Designing a minibinder against a SiaC family protein

How does a small protein hold on to a surface where oily side chains lie among charged ones? The site here, on a SiaC family regulatory phosphoprotein domain-containing protein from unclassified Bacteroidota, is a mostly helical patch of this kind. Covering hydrophobic groups is generally favorable, but covering a charge is costly unless a partner replaces the water it loses.

Target sequence: MEKIIINNQSGDTPKITLDKEANVFEICGKSFPENAVEFYSPVIKWINEYAQSPNPETIFTINLDYFNSSSSKKIFEILMKLEQITTTGGNILVKWYYDENDDVMFTRSKDIQDVLDIPIEFIKKTKPK

Starting binder, with three helices and 68 residues: MTAEELKRSSFEEIRHLGPEEKRVRLEELLRRLQASDRPAAGSPAERRALAAYDRAIEVTEEFLAALQ

Predicted complex (target, then binder):
């Protein structure tokens, strides 16, 4: 399947790399697109297809300095699709970078962990960016 | 039972369920939260309870929207 590479040229949308052959799955930067549904639609479609025939191990990195409420919904949707991988015998690990001084975002990541059956490794950021 | 305790208990119960079952249970959680009395805003403890109530509703609605 063809890879997705989205660059964060405006600074309002994250950099996204989804590459099955290289086994790279990353969402990085800041996420407050004007239309999160439109922005994430091709990403979610890609994840849907990937989950049907995933790599044996998937490490999905979330390294966002900030995301708004509409992006949060799309991130949760992406993680739900990744959860499906575990039901087919695949291994998934989510690496979630967090800033300990941002209680709101950290609390949201914990709420997601509580409601989804996927392993999440929380990685403390050394600098906000 | 506080809104935070109800939310946490519900999330733990549904964690291993499929998306459709999660949706049904989160709809039930939302109804229970909305039916409970919204805490009054007064003392510092009451303000914290109100904030927790509002957060529980918000995150439950967000997860439901993602399951649509």

All structures and binding changes here come from computer prediction, with no laboratory measurement. Each round makes one or more swaps in the binder and is compared with the current lead, the best design so far.

1. What does methionine in place of Phe63, on helix 3, do? Predicted affinity is lower, and the starting design stays. Phenylalanine rests against the target's Phe76, Asp111, Ile112 and Val115, whereas methionine misses Ile112. Salt bridges from binder Arg15 to target Asp117 and binder Glu62 to target Arg108 also disappear. A broad, rigid ring probably fills this largely hydrophobic spot better than a flexible chain.

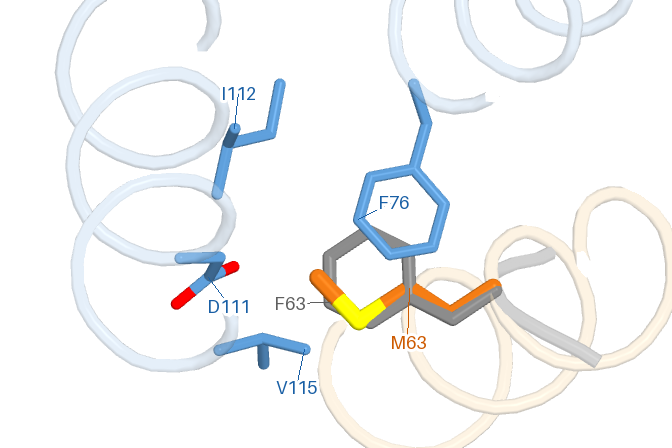
Methionine in place of Phe63 near target Phe76, Asp111, Ile112 and Val115, with the old side chain gray, the new one orange and target residues blue. Throughout, dashed lines are the polar contacts of just the one model drawn; the text counts only contacts that most of the models share.

2. How about alanine in place of Glu27, on helix 2, with histidine in place of Arg55, on helix 3? Predicted affinity is higher, and this becomes the current lead. Neither original residue touches the target steadily, nor does Ala27. His55, however, hydrogen-bonds to target Asp111, and binder Glu58 gains a salt bridge with target Arg108. These polar pairings plausibly help, though neither swap is tested alone.

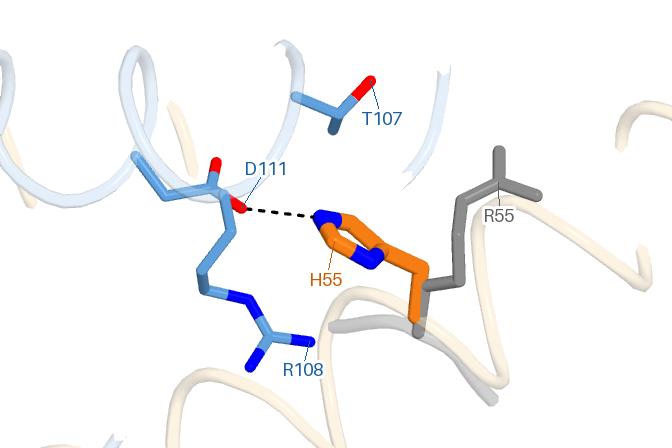
Histidine in place of Arg55, with target Thr107, Arg108 and Asp111.

3. What happens with lysine in place of Glu62, on helix 3? Predicted affinity falls, so the swap is dropped. Lysine still hydrogen-bonds to target Ser72 and lies against Lys73, but it puts a positive charge beside target Arg108, where glutamate makes a salt bridge. Repulsion is the likely cost. Binder Glu58 also loses its bridge to Arg108, and binder Arg15 its contact with target Asp114.

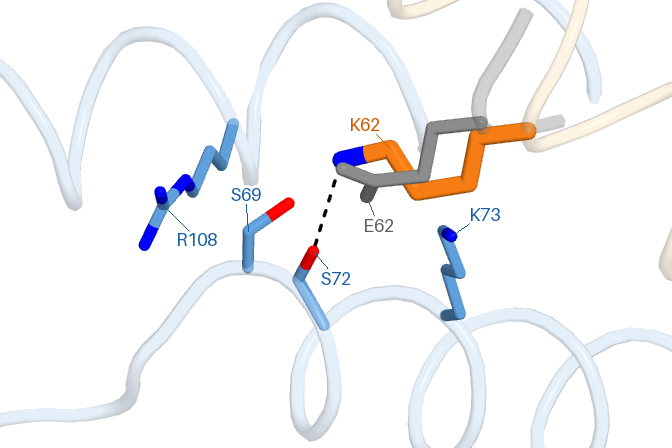
Lysine in place of Glu62, with target Ser69, Ser72, Lys73 and Arg108.

4. Where does arginine in place of Phe11, on helix 1, with leucine in place of Ala65, on helix 3, take the design? Predicted affinity is much lower, and the current lead stands. Phe11 lies against target Asp114 and Val115, and Ala65 against target Lys73. The variant has no reliable placement on the target, so its contacts cannot be read. Losing the ring or crowding Lys73 could each contribute.

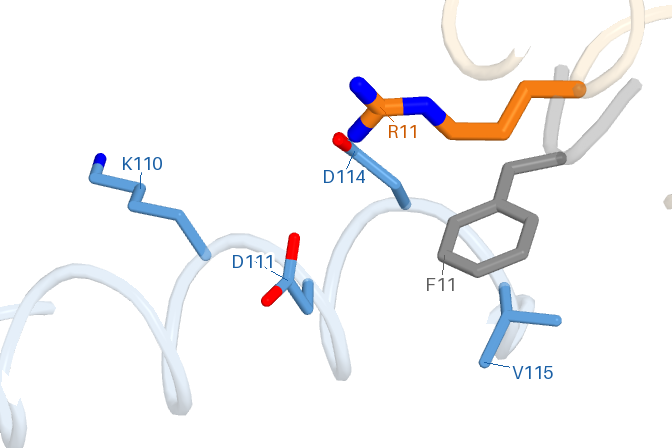
Arginine in place of Phe11, overlaid on the earlier design's pose, with target Lys110, Asp111, Asp114 and Val115.

5. What follows from asparagine in place of Glu62 and phenylalanine in place of Leu67, both on helix 3? Predicted affinity is about the same, and neither is kept. Asparagine stays against target Lys73 but trades the links to Ser72 and Arg108 for a hydrogen bond to Ser69. Phe67 meets target Met80 as leucine does, while binder Ile14 leaves target Val115. The salt bridge at position 62 seems dispensable, at least in this combination.

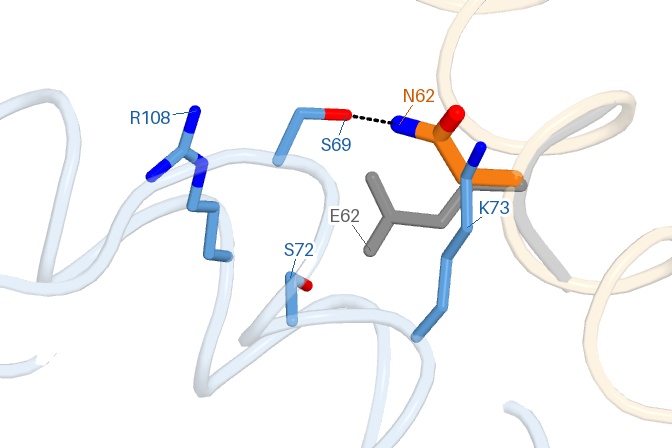
Asparagine in place of Glu62, with target Ser69, Ser72, Lys73 and Arg108.

6. How does the binder fare with leucine in place of Arg15, on helix 1, and aspartate in place of Glu58, on helix 3? The pair gives lower predicted affinity and is discarded. Arg15 hydrogen-bonds to the backbone of target Gln113 and Leu116 and forms a salt bridge with Asp117. Leucine still touches target Val115, Leu116 and Asp117, but its side chain can make no such bonds. Since Asp58 keeps the bridge to target Arg108, losing arginine is the likelier cause.

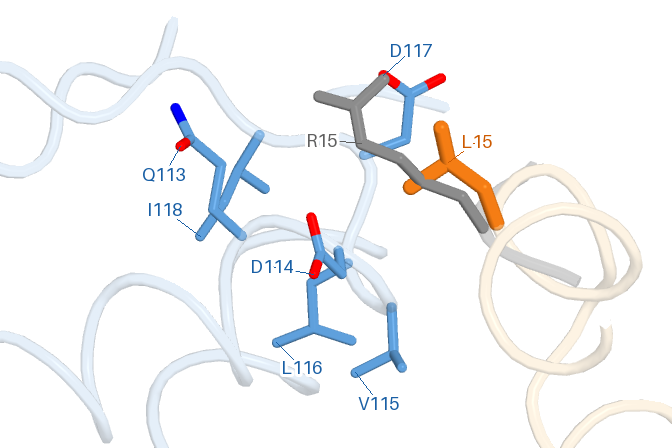
Leucine in place of Arg15, with the target stretch from Gln113 to Ile118.

7. What about proline in place of Glu12, on helix 1, with tyrosine in place of Glu62? Predicted affinity drops sharply, leaving the current lead unchanged. Position 12 only grazes target Asp114 either way, but proline can distort a helix, and nearby binder Ile14 loses target Val115. Tyrosine lies against target Ser69 and Lys73 without glutamate's bonds to Ser72 and Arg108. Either swap could be responsible.

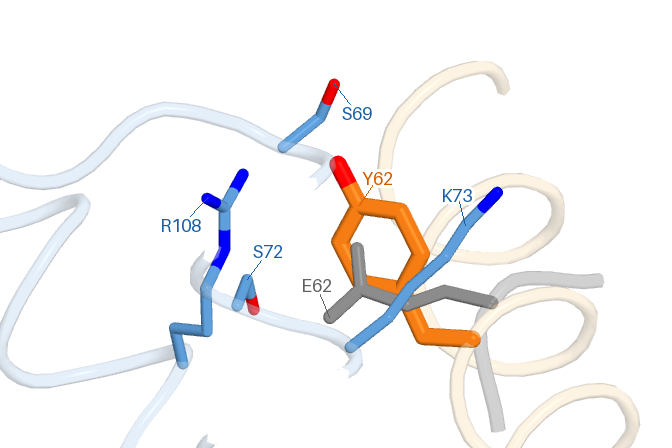
Tyrosine in place of Glu62, with target Ser69, Ser72, Lys73 and Arg108.

8. What comes of tryptophan in place of Phe11, with tyrosine in place of Pro19, on helix 2? Predicted affinity is far lower, and both are set aside. Tryptophan adds target Asp111 to phenylalanine's contacts. Where proline just brushes target Gln84, tyrosine presses against Gln84 and Met80 and hydrogen-bonds to the Met80 backbone. Yet binder Arg15 loses its contact with target Asp114 and its bond to the Leu116 backbone, and binder Glu58 its bridge to target Arg108. The added bulk may disturb the fit elsewhere.

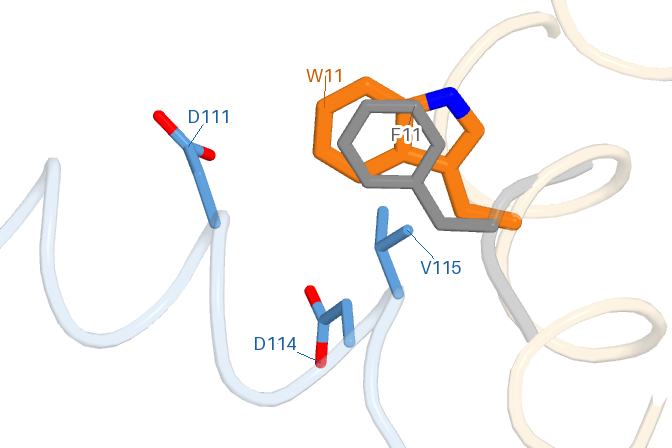
Tryptophan in place of Phe11, with target Asp111, Asp114 and Val115.

9. And proline in place of Gly18, in the loop before helix 2, with serine in place of Ala65? Predicted affinity rises, making this the current lead. Position 18 has no lasting target contact either way, and serine touches target Lys73 less than alanine does, so contacts do not explain the gain. Proline might stiffen the loop, but its effect is not isolated.

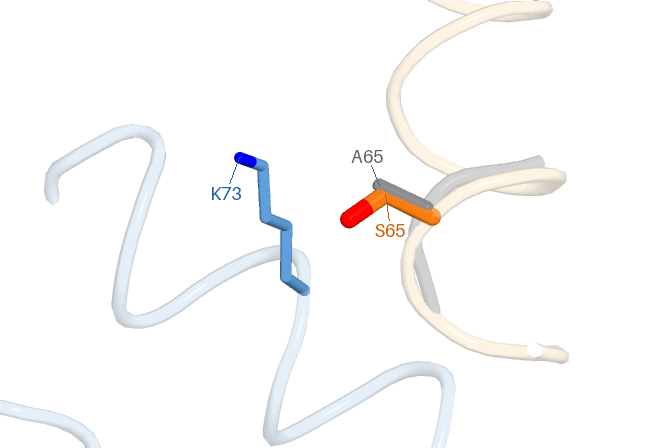
Serine in place of Ala65, with target Lys73.

10. What does proline in place of Asp37, in a loop, change? Predicted affinity holds about level, and the swap is not kept. Neither residue engages the target steadily, so any stiffening of this loop appears to matter little.

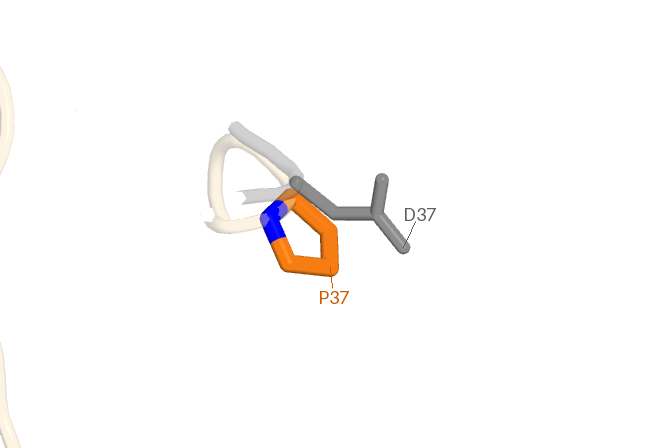
Proline in place of Asp37, with no target residue close enough to draw.

11. How about serine in place of Thr2, near the binder's amino terminus? Predicted affinity is essentially unchanged, as is the current lead. Neither of these similar side chains makes regular contact with the target. Binder Ser65 settles against target Lys73, without evident benefit.

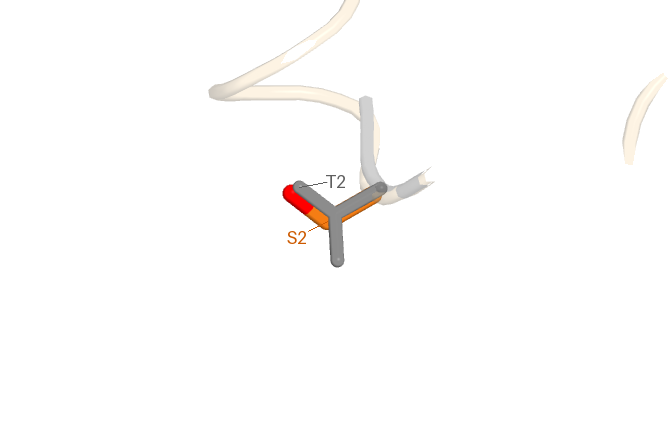
Serine in place of Thr2, with no target residue in range.

12. What results from proline in place of Ala41, in a loop, with leucine in place of Val59, on helix 3? Predicted affinity falls steeply, and neither goes forward. Position 41 stays off the interface. Leucine meets target Arg108 and Asp111 as valine does, but binder Glu58 loses its bridge to Arg108 and binder Glu62 no longer nestles against target Ser72. The longer side chain may displace its neighbors, or proline may alter the fold.

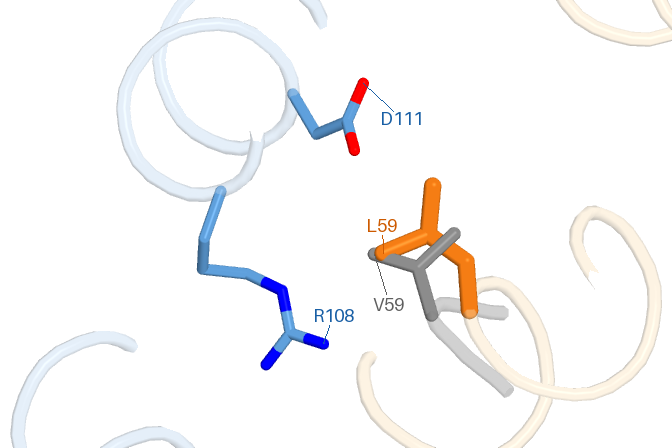
Leucine in place of Val59, with target Arg108 and Asp111.

13. What happens with isoleucine in place of Leu26, on helix 2, and glutamine in place of Glu58? Predicted affinity is lower, so the current lead remains. Leu26 has no steady target contact, and isoleucine only skims target Val115. Neutral glutamine cannot keep the salt bridge with target Arg108, a plausible cost. Although binder His55 gains contact with target Thr107, binder Arg15 and Val59 lose contact with target Asp114 and Arg108, respectively. Binder Glu4 and Glu12 also approach like charges, target Asp111 and Asp114.

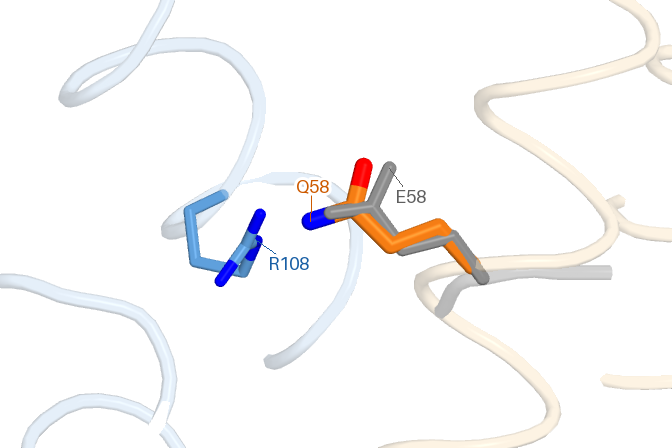
Glutamine in place of Glu58, with target Arg108.

14. What about alanine in place of Glu12 and valine in place of Glu13, both on helix 1? The current lead passes to this variant, whose predicted affinity is higher. Position 12 still only grazes target Asp114, and position 13 stays clear. Binder His16 even stops lying against target Asp117, so contacts offer no explanation. Removing negative charge near this acidic stretch of the target may ease repulsion.

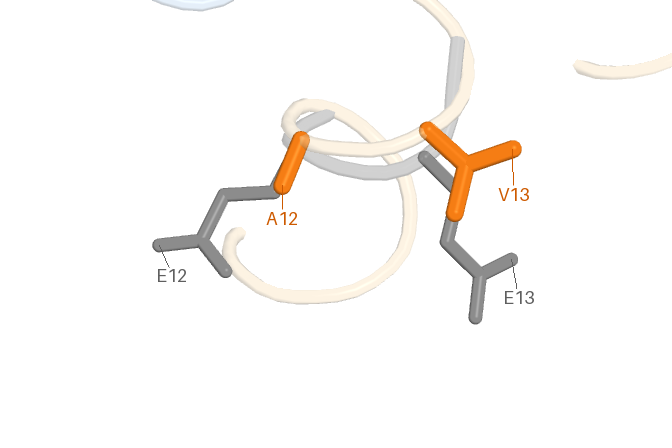
Alanine in place of Glu12 and valine in place of Glu13, with no target residue near enough to show.

15. How does the design respond to asparagine in place of Lys7 and arginine in place of His16, both on helix 1? Predicted affinity is much lower, and the pair is dropped. In the current lead, Lys7 forms a salt bridge with target Asp111 and His16 hydrogen-bonds to target Asp117. The variant's position on the target is too uncertain to interpret. One or both pairings may matter, but the swaps cannot be separated.

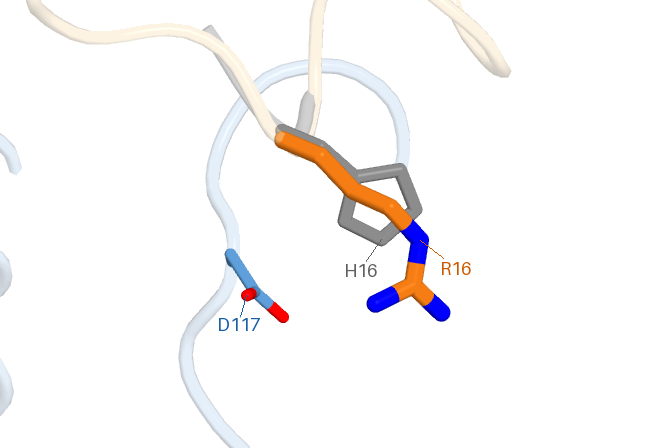
Arginine in place of His16, with target Asp117.

16. What do aspartate in place of Glu62 and arginine in place of Ala66, both on helix 3, bring? They bring far lower predicted affinity and are not kept. Aspartate retains target Lys73 and the Arg108 bridge but loses Ser72. Ala66 sits against target Phe76, while arginine also reaches Lys73 and Met80 and forms a salt bridge with Glu77. Its charge, however, lies near target Lys73 and Lys74, which may outweigh that gain. Binder His55 picks up target Thr107, and binder Ile14 loses target Val115.

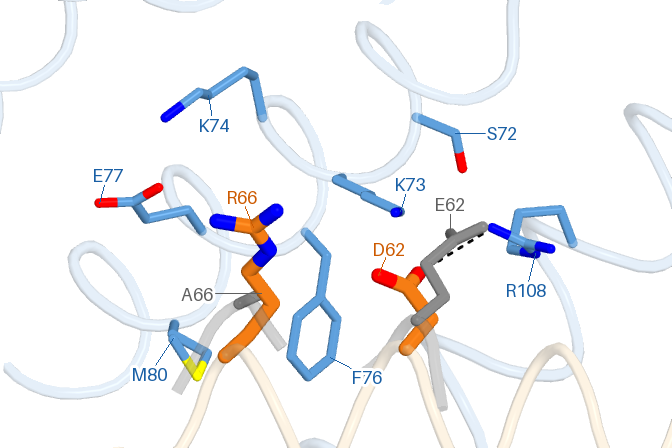
Arginine in place of Ala66 and aspartate in place of Glu62, with target Ser72, Lys73, Lys74, Phe76, Glu77, Met80 and Arg108.

17. What does phenylalanine in place of Leu26 do? Predicted affinity is higher, and this becomes the current lead. Where leucine makes no steady contact, the ring reaches target Phe76 and Val115, and binder Ser65 and Ala66 come to rest against target Lys73. This swap is made alone, so it earns the credit, probably by covering hydrophobic surface that leucine and isoleucine hardly reach.

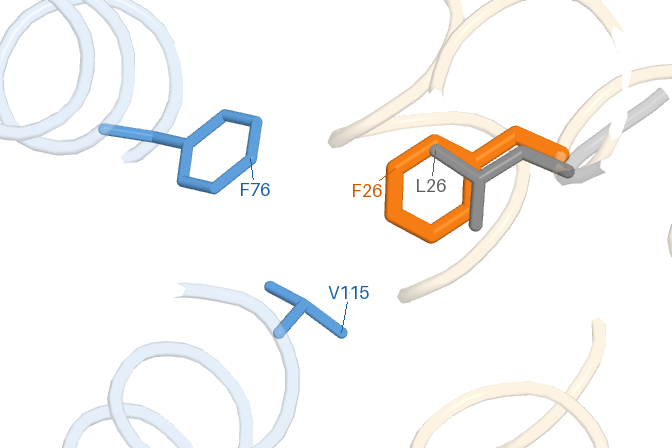
Phenylalanine in place of Leu26, with target Phe76 and Val115.

The design from round 17 is the best overall, with far higher predicted affinity than the start and a confidently modelled interface. It carries Ala12, Val13, Pro18, Phe26, Ala27, His55 and Ser65.

Final binder: MTAEELKRSSFAVIRHLPPEEKRVRFAELLRRLQASDRPAAGSPAERRALAAYDHAIEVTEEFLSALQ

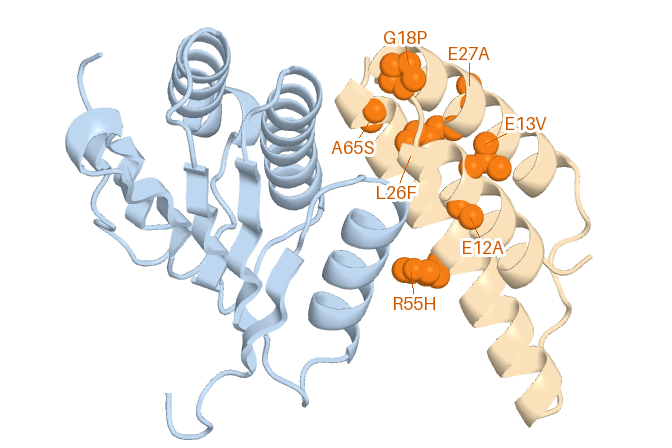
The final complex, with the target pale blue, the binder pale orange and side chains that differ from the start as orange spheres.

So what does this target want? The predictions favor a hydrophobic center, with binder Phe26 and Phe63 over target Phe76 and Val115, a preference that single swaps support at both positions. Binder Phe11 and Ile14 also cover Val115, and Leu67 covers target Met80.

Around that center, the predictions favor matched polar partners. Binder Lys7 and His55 meet target Asp111, Arg15 and His16 hold the Leu116 and Asp117 loop, and Lys22 pairs with Glu83. Binder Glu58 and Glu62 face target Arg108, although asparagine at 62 is tolerated alongside Phe67.

The clearest thing to avoid is positive charge at binder position 62. Paired swaps also suggest, less firmly, keeping positions 59, 65 and 66 compact, avoiding extra bulk at 11 and 19, and keeping proline and acidic side chains out of the middle of helix 1. New contacts can come with lower predicted affinity when existing ones are lost.